Side-chain edits in an antibody Fv against fungal ribosomal protein eL22

The target was the fungal large ribosomal subunit protein eL22: MAIIKPAPIPSRKFVIDCTKPVNDGVFDVALFEKFLHDRIKVHGKTGNLDHIVNVSRSGAVVTISVQNIEFSKRYLKYLSKKFLKKNSLKDWLRVVSLDKATYQLRYYNINADAAEESSDEE

The starting Fv had these heavy (HC) and light (LC) chains, each numbered sequentially: VH: QVQLQQSGPRLVRPSQTLSLTCAISGDSISRRGVRWNWIRQSPSRGLEWLGYTKYGSGGGNDYAVSVKSRITVNPDTSRNQFTLQLNSVTPEDTALYYCARETIVEPFLYWGQGTLVTVSS VL: QSALTQPASVSGSPGQSITISCTGTSSDVGNYNLMSWYQQHPDKAPKVLLYYVNKRPSGVSSRFSGSKSGNTASLTISGLQAEDQADYHCSSLVQYRILVFGGGTKLTVL

Predicted complex (target, then binder):
Amino acid sequence: MAIIKPAPIPSRKFVIDCTKPVNDGVFDVALFEKFLHDRIKVHGKTGNLDHIVNVSRSGAVVTISVQNIEFSKRYLKYLSKKFLKKNSLKDWLRVVSLDKATYQLRYYNINADAAEESSDEE
Amino acid sequence: QVQLQQSGPRLVRPSQTLSLTCAISGDSISRRGVRWNWIRQSPSRGLEWLGYTKYGSGGGNDYAVSVKSRITVNPDTSRNQFTLQLNSVTPEDTALYYCARETIVEPFLYWGQGTLVTVSS
Amino acid sequence: QSALTQPASVSGSPGQSITISCTGTSSDVGNYNLMSWYQQHPDKAPKVLLYYVNKRPSGVSSRFSGSKSGNTASLTISGLQAEDQADYHCSSLVQYRILVFGGGTKLTVL
Repeated sequence: MAIIKPAPIPSRKFVIDCTKPVNDGVFDVALFEKFLHDRIKVHGKTGNLDHIVNVSRSGAVVTISVQNIEFSKRYLKYLSKKFLKKNSLKDWLRVVSLDKATYQLRYYNINADAAEESSDEE
Repeated sequence: QVQLQQSGPRLVRPSQTLSLTCAISGDSISRRGVRWNWIRQSPSRGLEWLGYTKYGSGGGNDYAVSVKSRITVNPDTSRNQFTLQLNSVTPEDTALYYCARETIVEPFLYWGQGTLVTVSS
Repeated sequence: QSALTQPASVSGSPGQSITISCTGTSSDVGNYNLMSWYQQHPDKAPKVLLYYVNKRPSGVSSRFSGSKSGNTASLTISGLQAEDQADYHCSSLVQYRILVFGGGTKLTVL
């Protein structure tokens, strides 16, 4: 009887860019990095990433590298929103998808005068 | 552009309810990322935050502990305004009352003109 | 739980620089950059001068500057002018929701 081996699960890398609120002094990216490390579930359990998931930070940018498990980008959005709620930031910050592997923290549009768009109309 | 216009009585008797209105022009009370605050000022206490309302799901009000049992801040989206109700007032509630727009960026750029409320018999 | 301490009054002569302090604790000043400063002339609402410790809104003179060290935020007014005579308040947005004010400082221009 042949043993059927499952297909390998590809490695994935996700980025959460917290630059704007970190530079403004309203967001603690180190606390966010720790929250993600402590709350990401691997094999149904939190607190032990078993080298399957790596959470790292460079400046205001958090990187999540994942190997050998199914892992969705949406799960990171869920955890990010949970962090914002826990820290009373959900009123002002939103989690926006920039591409297939990247989220960014942005403010809600609250000041039209702060818009940086230029318009070249004729 | 954003302007906050206050209205309401200037004399309230002890044990009654103080009620003030703040009308908003140049912005919407429903704007996400904005808190609509009441702040008061007296010689003995200086500036004192009372509370705010915000528009959105999941509730939006938060109040200072010192007044939490007596205060309500009510939004009115149809009139684009919000109100302060402070129950069971005493002379200690005599103050100049302000409404103010709070944002995380450039907080408190916009204030109402102030309403001096006297609580006395 | 937290109260911000300001000097009751400060004075200076035209052209001088003065500094107003705002002292709290680690839980309301030391660990946060959500400090603001307001100028208030008689019979007028407060006008924000600085937010995030040292950022100026459009239209506020560069003579107003801010800093924070440990549990103390500071407002510095350089090139003091007669119209700077006013009350000055600090605030912190504690835990991103609770607004706490200092007691205020009356600035007299001699």

All structures and changes in binding were predicted by computation, and none was measured.

The first mutant carried HC R32M, replacing an arginine that lay against target Tyr108 and hydrogen-bonded to it. Predicted affinity was essentially unchanged, and the parent sequence was kept. Methionine preserved the packing without the hydrogen bond, which suggested that the bond contributed little.

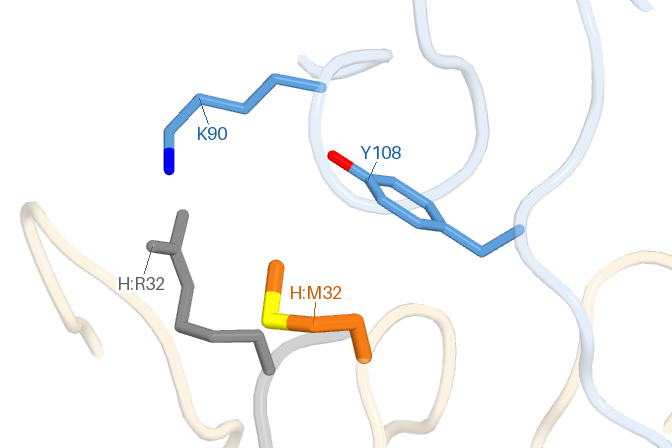
HC R32M is shown near target Lys90 and Tyr108, with the old side chain gray, the new one orange and target residues blue. Only one of the repeated predictions is pictured each time, with dashes for its possible hydrogen bonds; the discussion ignores those that don't recur across predictions.

The next mutant combined HC E102L with LC Y96F. The glutamate, in CDR-H3, only grazed target Trp92, while the tyrosine, in CDR-L3, touched target Val26, Ser88 and Leu89 and hydrogen-bonded to the Val26 backbone. Predicted affinity rose, and both edits entered the parent sequence. HC Leu102 still only grazed Trp92. LC Phe96 lost the bond to Val26 but kept the packing, and it reached Trp92 with both its ring and a backbone hydrogen bond. Elsewhere, LC Tyr32 met Val26 as HC Ile104 left it, and HC Arg101 lost a hydrogen bond to the backbone of target Ile110. Less polar side chains may have suited this hydrophobic patch, although the comparison could not separate the two edits.

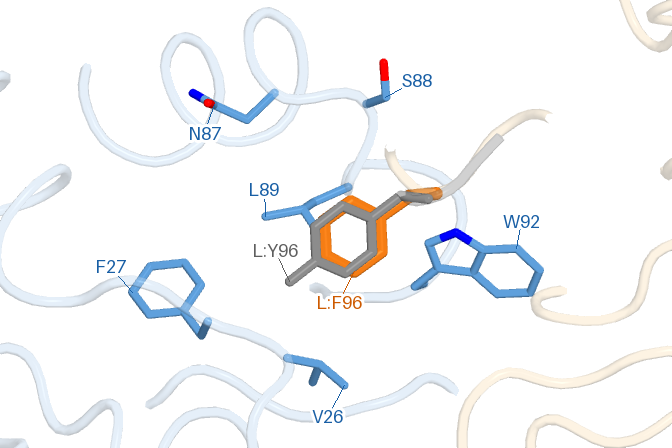
LC Y96F is shown among target Val26, Ser88, Leu89 and Trp92.

HC R32I replaced the CDR-H1 arginine that now formed a salt bridge with target Glu121 in addition to its Tyr108 contacts. The calculation strongly disfavored this mutant. No reliable complex emerged, but the earlier tolerance of methionine suggested that a short, branched side chain fitted less well than a long, flexible one.

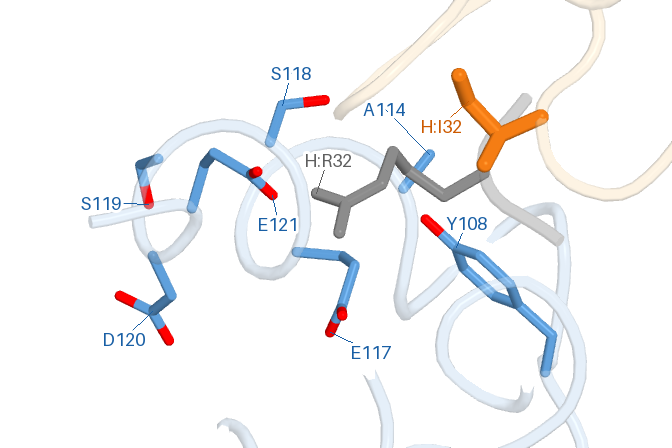
HC R32I is shown with target Tyr108, Glu117 and Glu121.

HC R32Y placed an aromatic ring at the same site, where arginine touched target Tyr108 and Glu121. Predicted affinity fell sharply, and arginine stayed. The binding arrangement was again too uncertain to interpret, though a rigid ring may have been unable to follow the path of an unbranched chain.

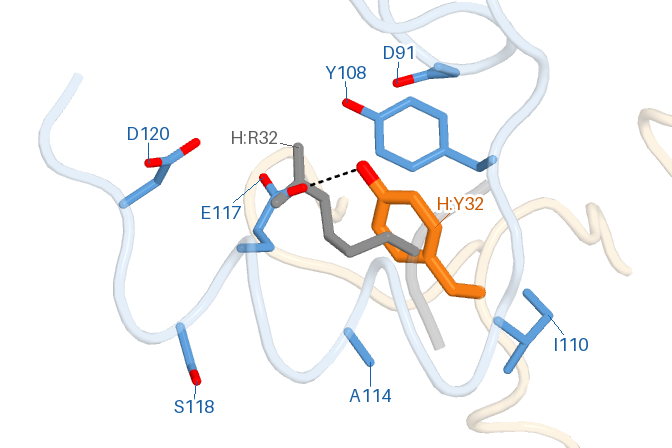
HC R32Y is shown with target Tyr108, Ile110 and Glu117.

In HC R35M, the edit removed a CDR-H1 arginine that paired with the charge of target Asp91 and rested against Trp92. Predicted affinity was much lower. The Fv could not be placed dependably, possibly because methionine offered the aspartate no polar partner.

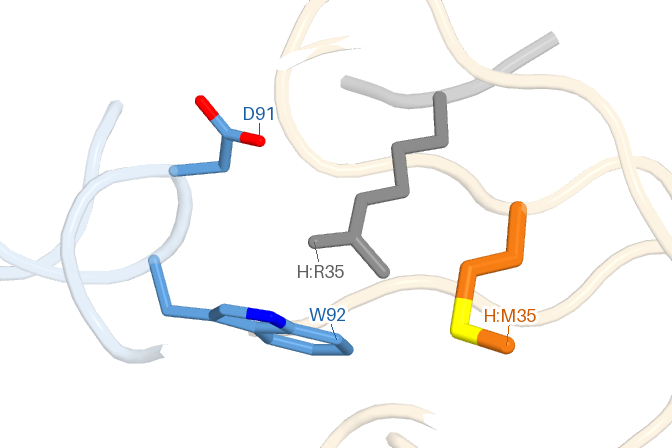
HC R35M is shown beside target Asp91 and Trp92.

HC I104L altered a CDR-H3 residue lying against target Trp92 and Tyr107. The calculation favored it, and it joined the parent sequence. Leucine touched the same aromatic residues, and the only new feature was the approach of LC Lys55 to the like-charged target Lys20. The contacts therefore did not explain the gain, although moving the side-chain branch outward may have improved the fit.

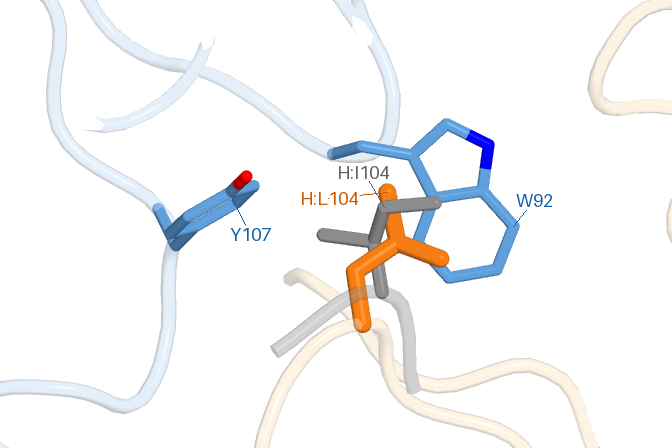
HC I104L is shown beside target Trp92 and Tyr107.

Another mutant joined HC R35K with LC F96L. The arginine had engaged target Asp91 and Trp92, and the phenylalanine had touched target Val26, Ser88, Leu89 and Trp92. Predicted affinity fell steeply, and neither edit was kept. Lysine retained the salt bridge and packing, whereas leucine lost Ser88 and Trp92. LC Tyr32 also left Val26, and LC Asn33 lost its backbone hydrogen bond to target Gly25. These losses pointed toward the missing ring, but an effect of the lysine could not be excluded.

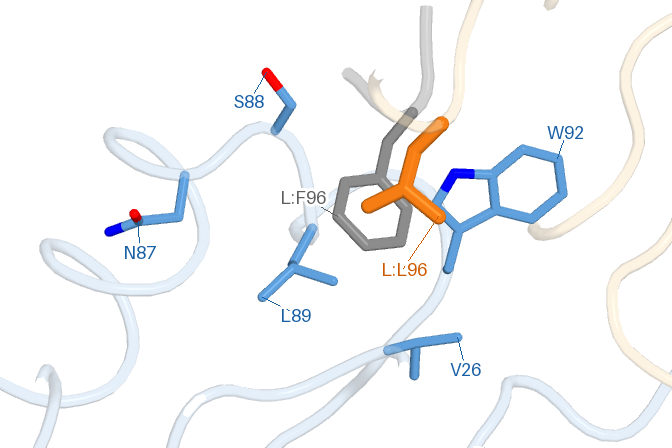
LC F96L is shown among target Val26, Ser88, Leu89 and Trp92.

HC V105E introduced a charge where a CDR-H3 valine touched target Tyr107. Predicted affinity was lower, so valine remained. Glutamate still met Tyr107, and HC Leu104 reached target Val26, but LC Tyr32 and LC Asn33 lost their contacts with target Val26 and Gly25. The cost of partly burying a carboxylate was a plausible cause.

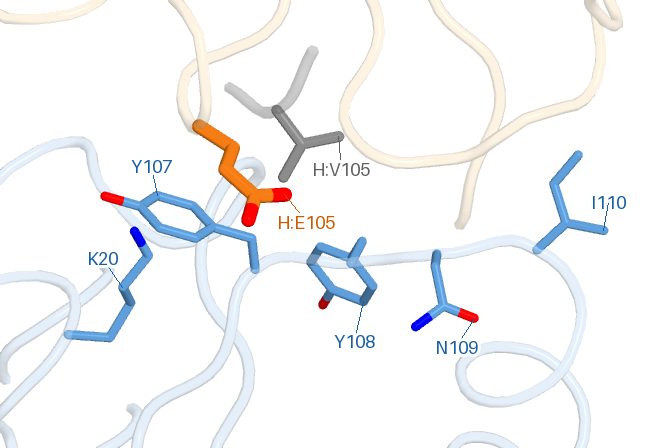
HC V105E is shown with target Lys20, Tyr107 and Ile110.

HC G59W added a large ring at a CDR-H2 position with no persistent target contact. The calculation showed no clear preference, and the parent sequence stood. Tryptophan found no partner either, probably because it lay too far from the target. HC Lys54 moved away from the like-charged target Lys90 without evident benefit.

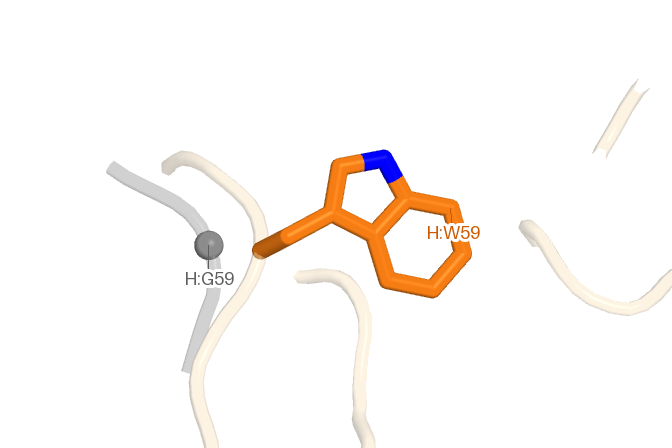
HC G59W is shown with no target residue near enough to be drawn.

LC Y32A shortened a CDR-L1 side chain that rested on target Val26. This mutant was disfavored by the calculation and set aside. Alanine made no lasting contact, and LC Asn33 changed the way it hydrogen-bonded to the backbone of target Gly25. The ring probably helped to bury Val26.

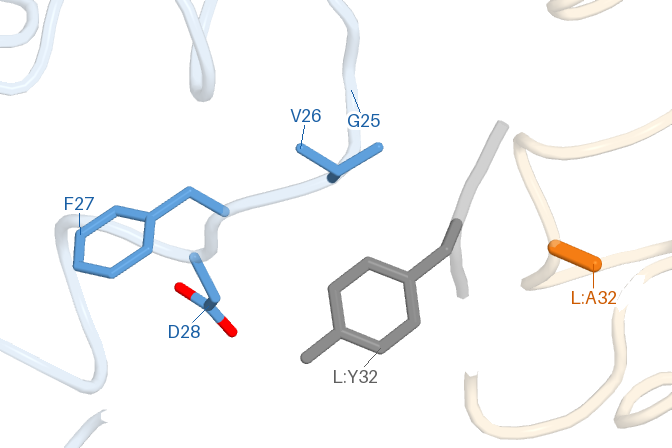
LC Y32A is shown beside target Gly25, Val26, Phe27 and Asp28.

HC R35Y substituted tyrosine for the arginine touching target Asp91 and Trp92. A large fall in predicted affinity followed, and no trustworthy complex was obtained. Tyrosine can donate a hydrogen bond, but its long, rigid side chain may have held the hydroxyl in an unsuitable place.

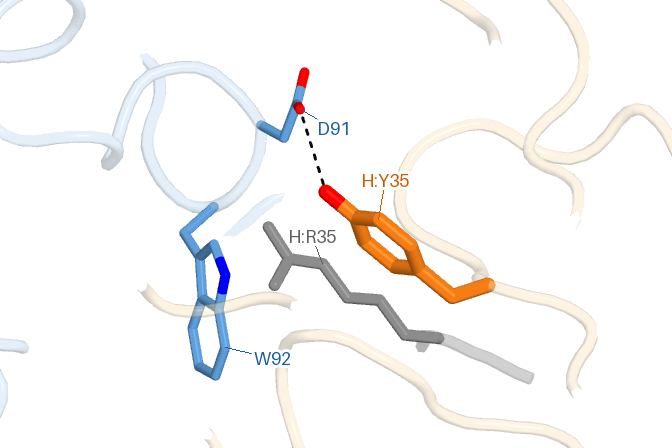
HC R35Y is shown beside target Asp91 and Trp92.

LC F96Y restored the starting residue where phenylalanine contacted target Val26, Ser88, Leu89 and Trp92. Predicted affinity was far lower, and phenylalanine was retained. Tyrosine regained its hydrogen bond to the Val26 backbone and kept the backbone bond to Trp92, but it no longer packed against that tryptophan. The LC Tyr32 contact with Val26 and the LC Asn33 backbone bond to target Gly25 also disappeared, while HC Arg32 paired with target Glu121. This edit isolated the hydroxyl, which appeared to cost more in packing than its hydrogen bond repaid.

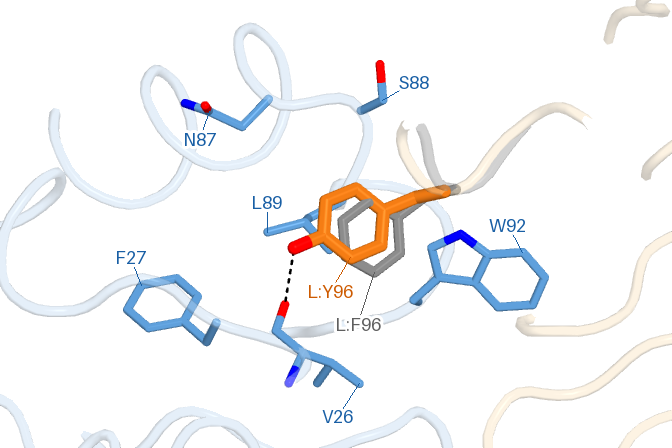
LC F96Y is shown among target Val26, Ser88, Leu89 and Trp92.

HC R35H put histidine in place of the arginine that bridged to target Asp91 and lay against Trp92. Predicted affinity was higher, and the edit was carried into the parent sequence. Histidine kept the Trp92 contact and met Asp91 through a hydrogen bond. A salt bridge was apparently unnecessary, and a compact, well-placed donor may have supplied what methionine and tyrosine could not.

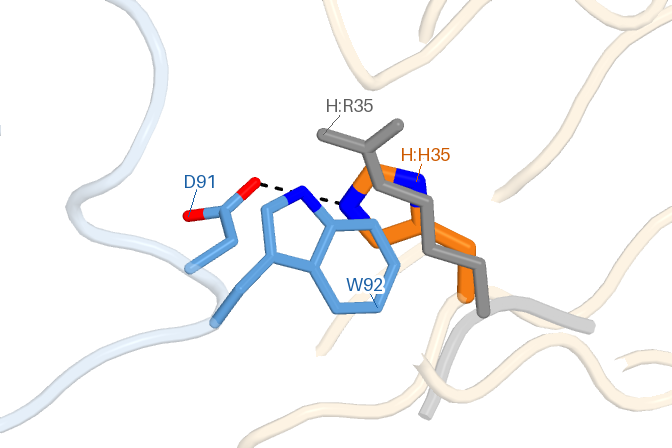
HC R35H is shown beside target Asp91 and Trp92.

HC S57R and HC L104V were made together. The serine, in CDR-H2, had only brushed target Glu121, while the leucine lay against target Trp92 and Tyr107. The pair was strongly disfavored by the calculation and discarded. With no dependable structure, the effect of the bulky new charge could not be distinguished from that of valine's shorter reach.

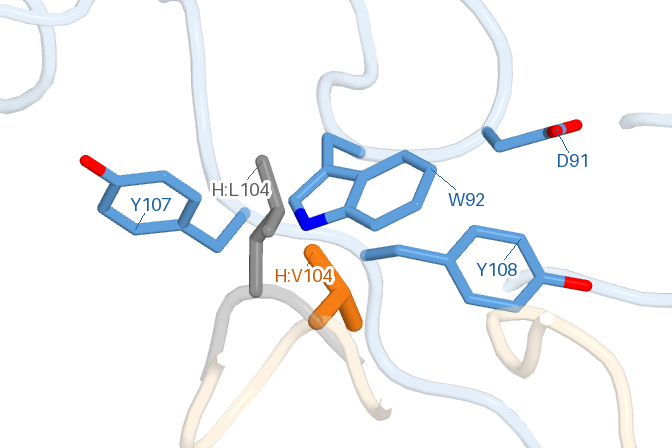
HC L104V is shown with target Asp91, Trp92, Tyr107 and Tyr108.

HC L104G was paired with LC Y52L, changing that same leucine and a CDR-L2 tyrosine that touched target Asp24 and Val26. Predicted affinity fell, leaving the parent sequence in place. Glycine lost target Tyr107 and scarcely reached Trp92, while LC Leu52 kept Asp24 but lost Val26. New contacts from LC Asn33 to the Asp24 backbone and from LC Arg97 to target Ser88 evidently did not compensate. Reduced packing at either edited site could have accounted for the result.

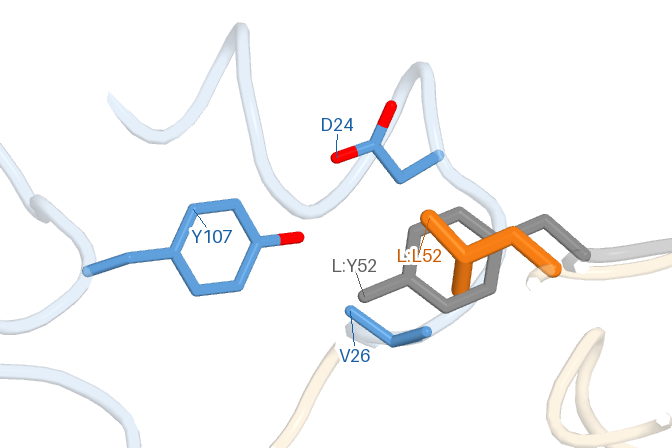
LC Y52L is shown with target Asp24, Val26 and Tyr107.

The best design carried HC R35H, HC E102L, HC I104L and LC Y96F. Its interface was modelled with confidence, and its predicted affinity was far higher than that of the starting Fv.

Its sequence was: VH: QVQLQQSGPRLVRPSQTLSLTCAISGDSISRRGVHWNWIRQSPSRGLEWLGYTKYGSGGGNDYAVSVKSRITVNPDTSRNQFTLQLNSVTPEDTALYYCARLTLVEPFLYWGQGTLVTVSS VL: QSALTQPASVSGSPGQSITISCTGTSSDVGNYNLMSWYQQHPDKAPKVLLYYVNKRPSGVSSRFSGSKSGNTASLTISGLQAEDQADYHCSSLVQFRILVFGGGTKLTVL

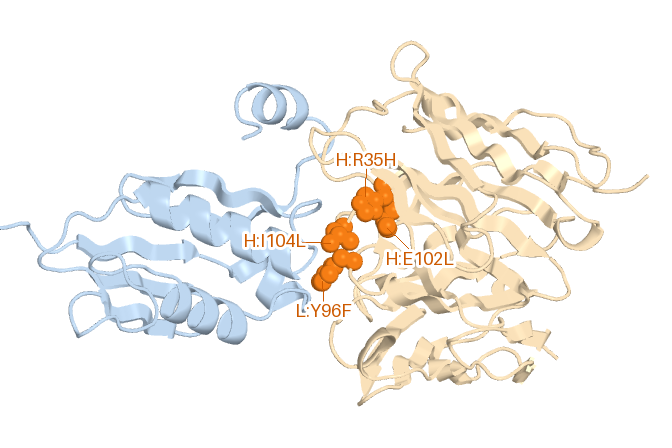
The final complex is shown with the target pale blue, the binder pale orange and the side chains that differ from the start as orange spheres.

Overall, the predictions favored close nonpolar packing around target Val26, Leu89, Trp92 and Tyr107. The preferred residues were phenylalanine at LC 96, leucine at HC 104, valine over glutamate at HC 105 and tyrosine over alanine at LC 32. HC Leu102 lay against Trp92 in the final complex, and LC Tyr52 against target Asp24 and Val26, but neither position was edited alone. Target Asp91 was best served by a compact hydrogen-bond donor, histidine, at HC 35, alongside a salt bridge from HC Lys54. Target Tyr108 accepted a long, flexible side chain at HC 32.

The predictions disfavored a hydroxyl on the LC 96 ring, methionine or tyrosine at HC 35, isoleucine or tyrosine at HC 32, and mutants that trimmed the side chains covering the hydrophobic patch. Added bulk away from the target, at HC 59, brought no predicted gain.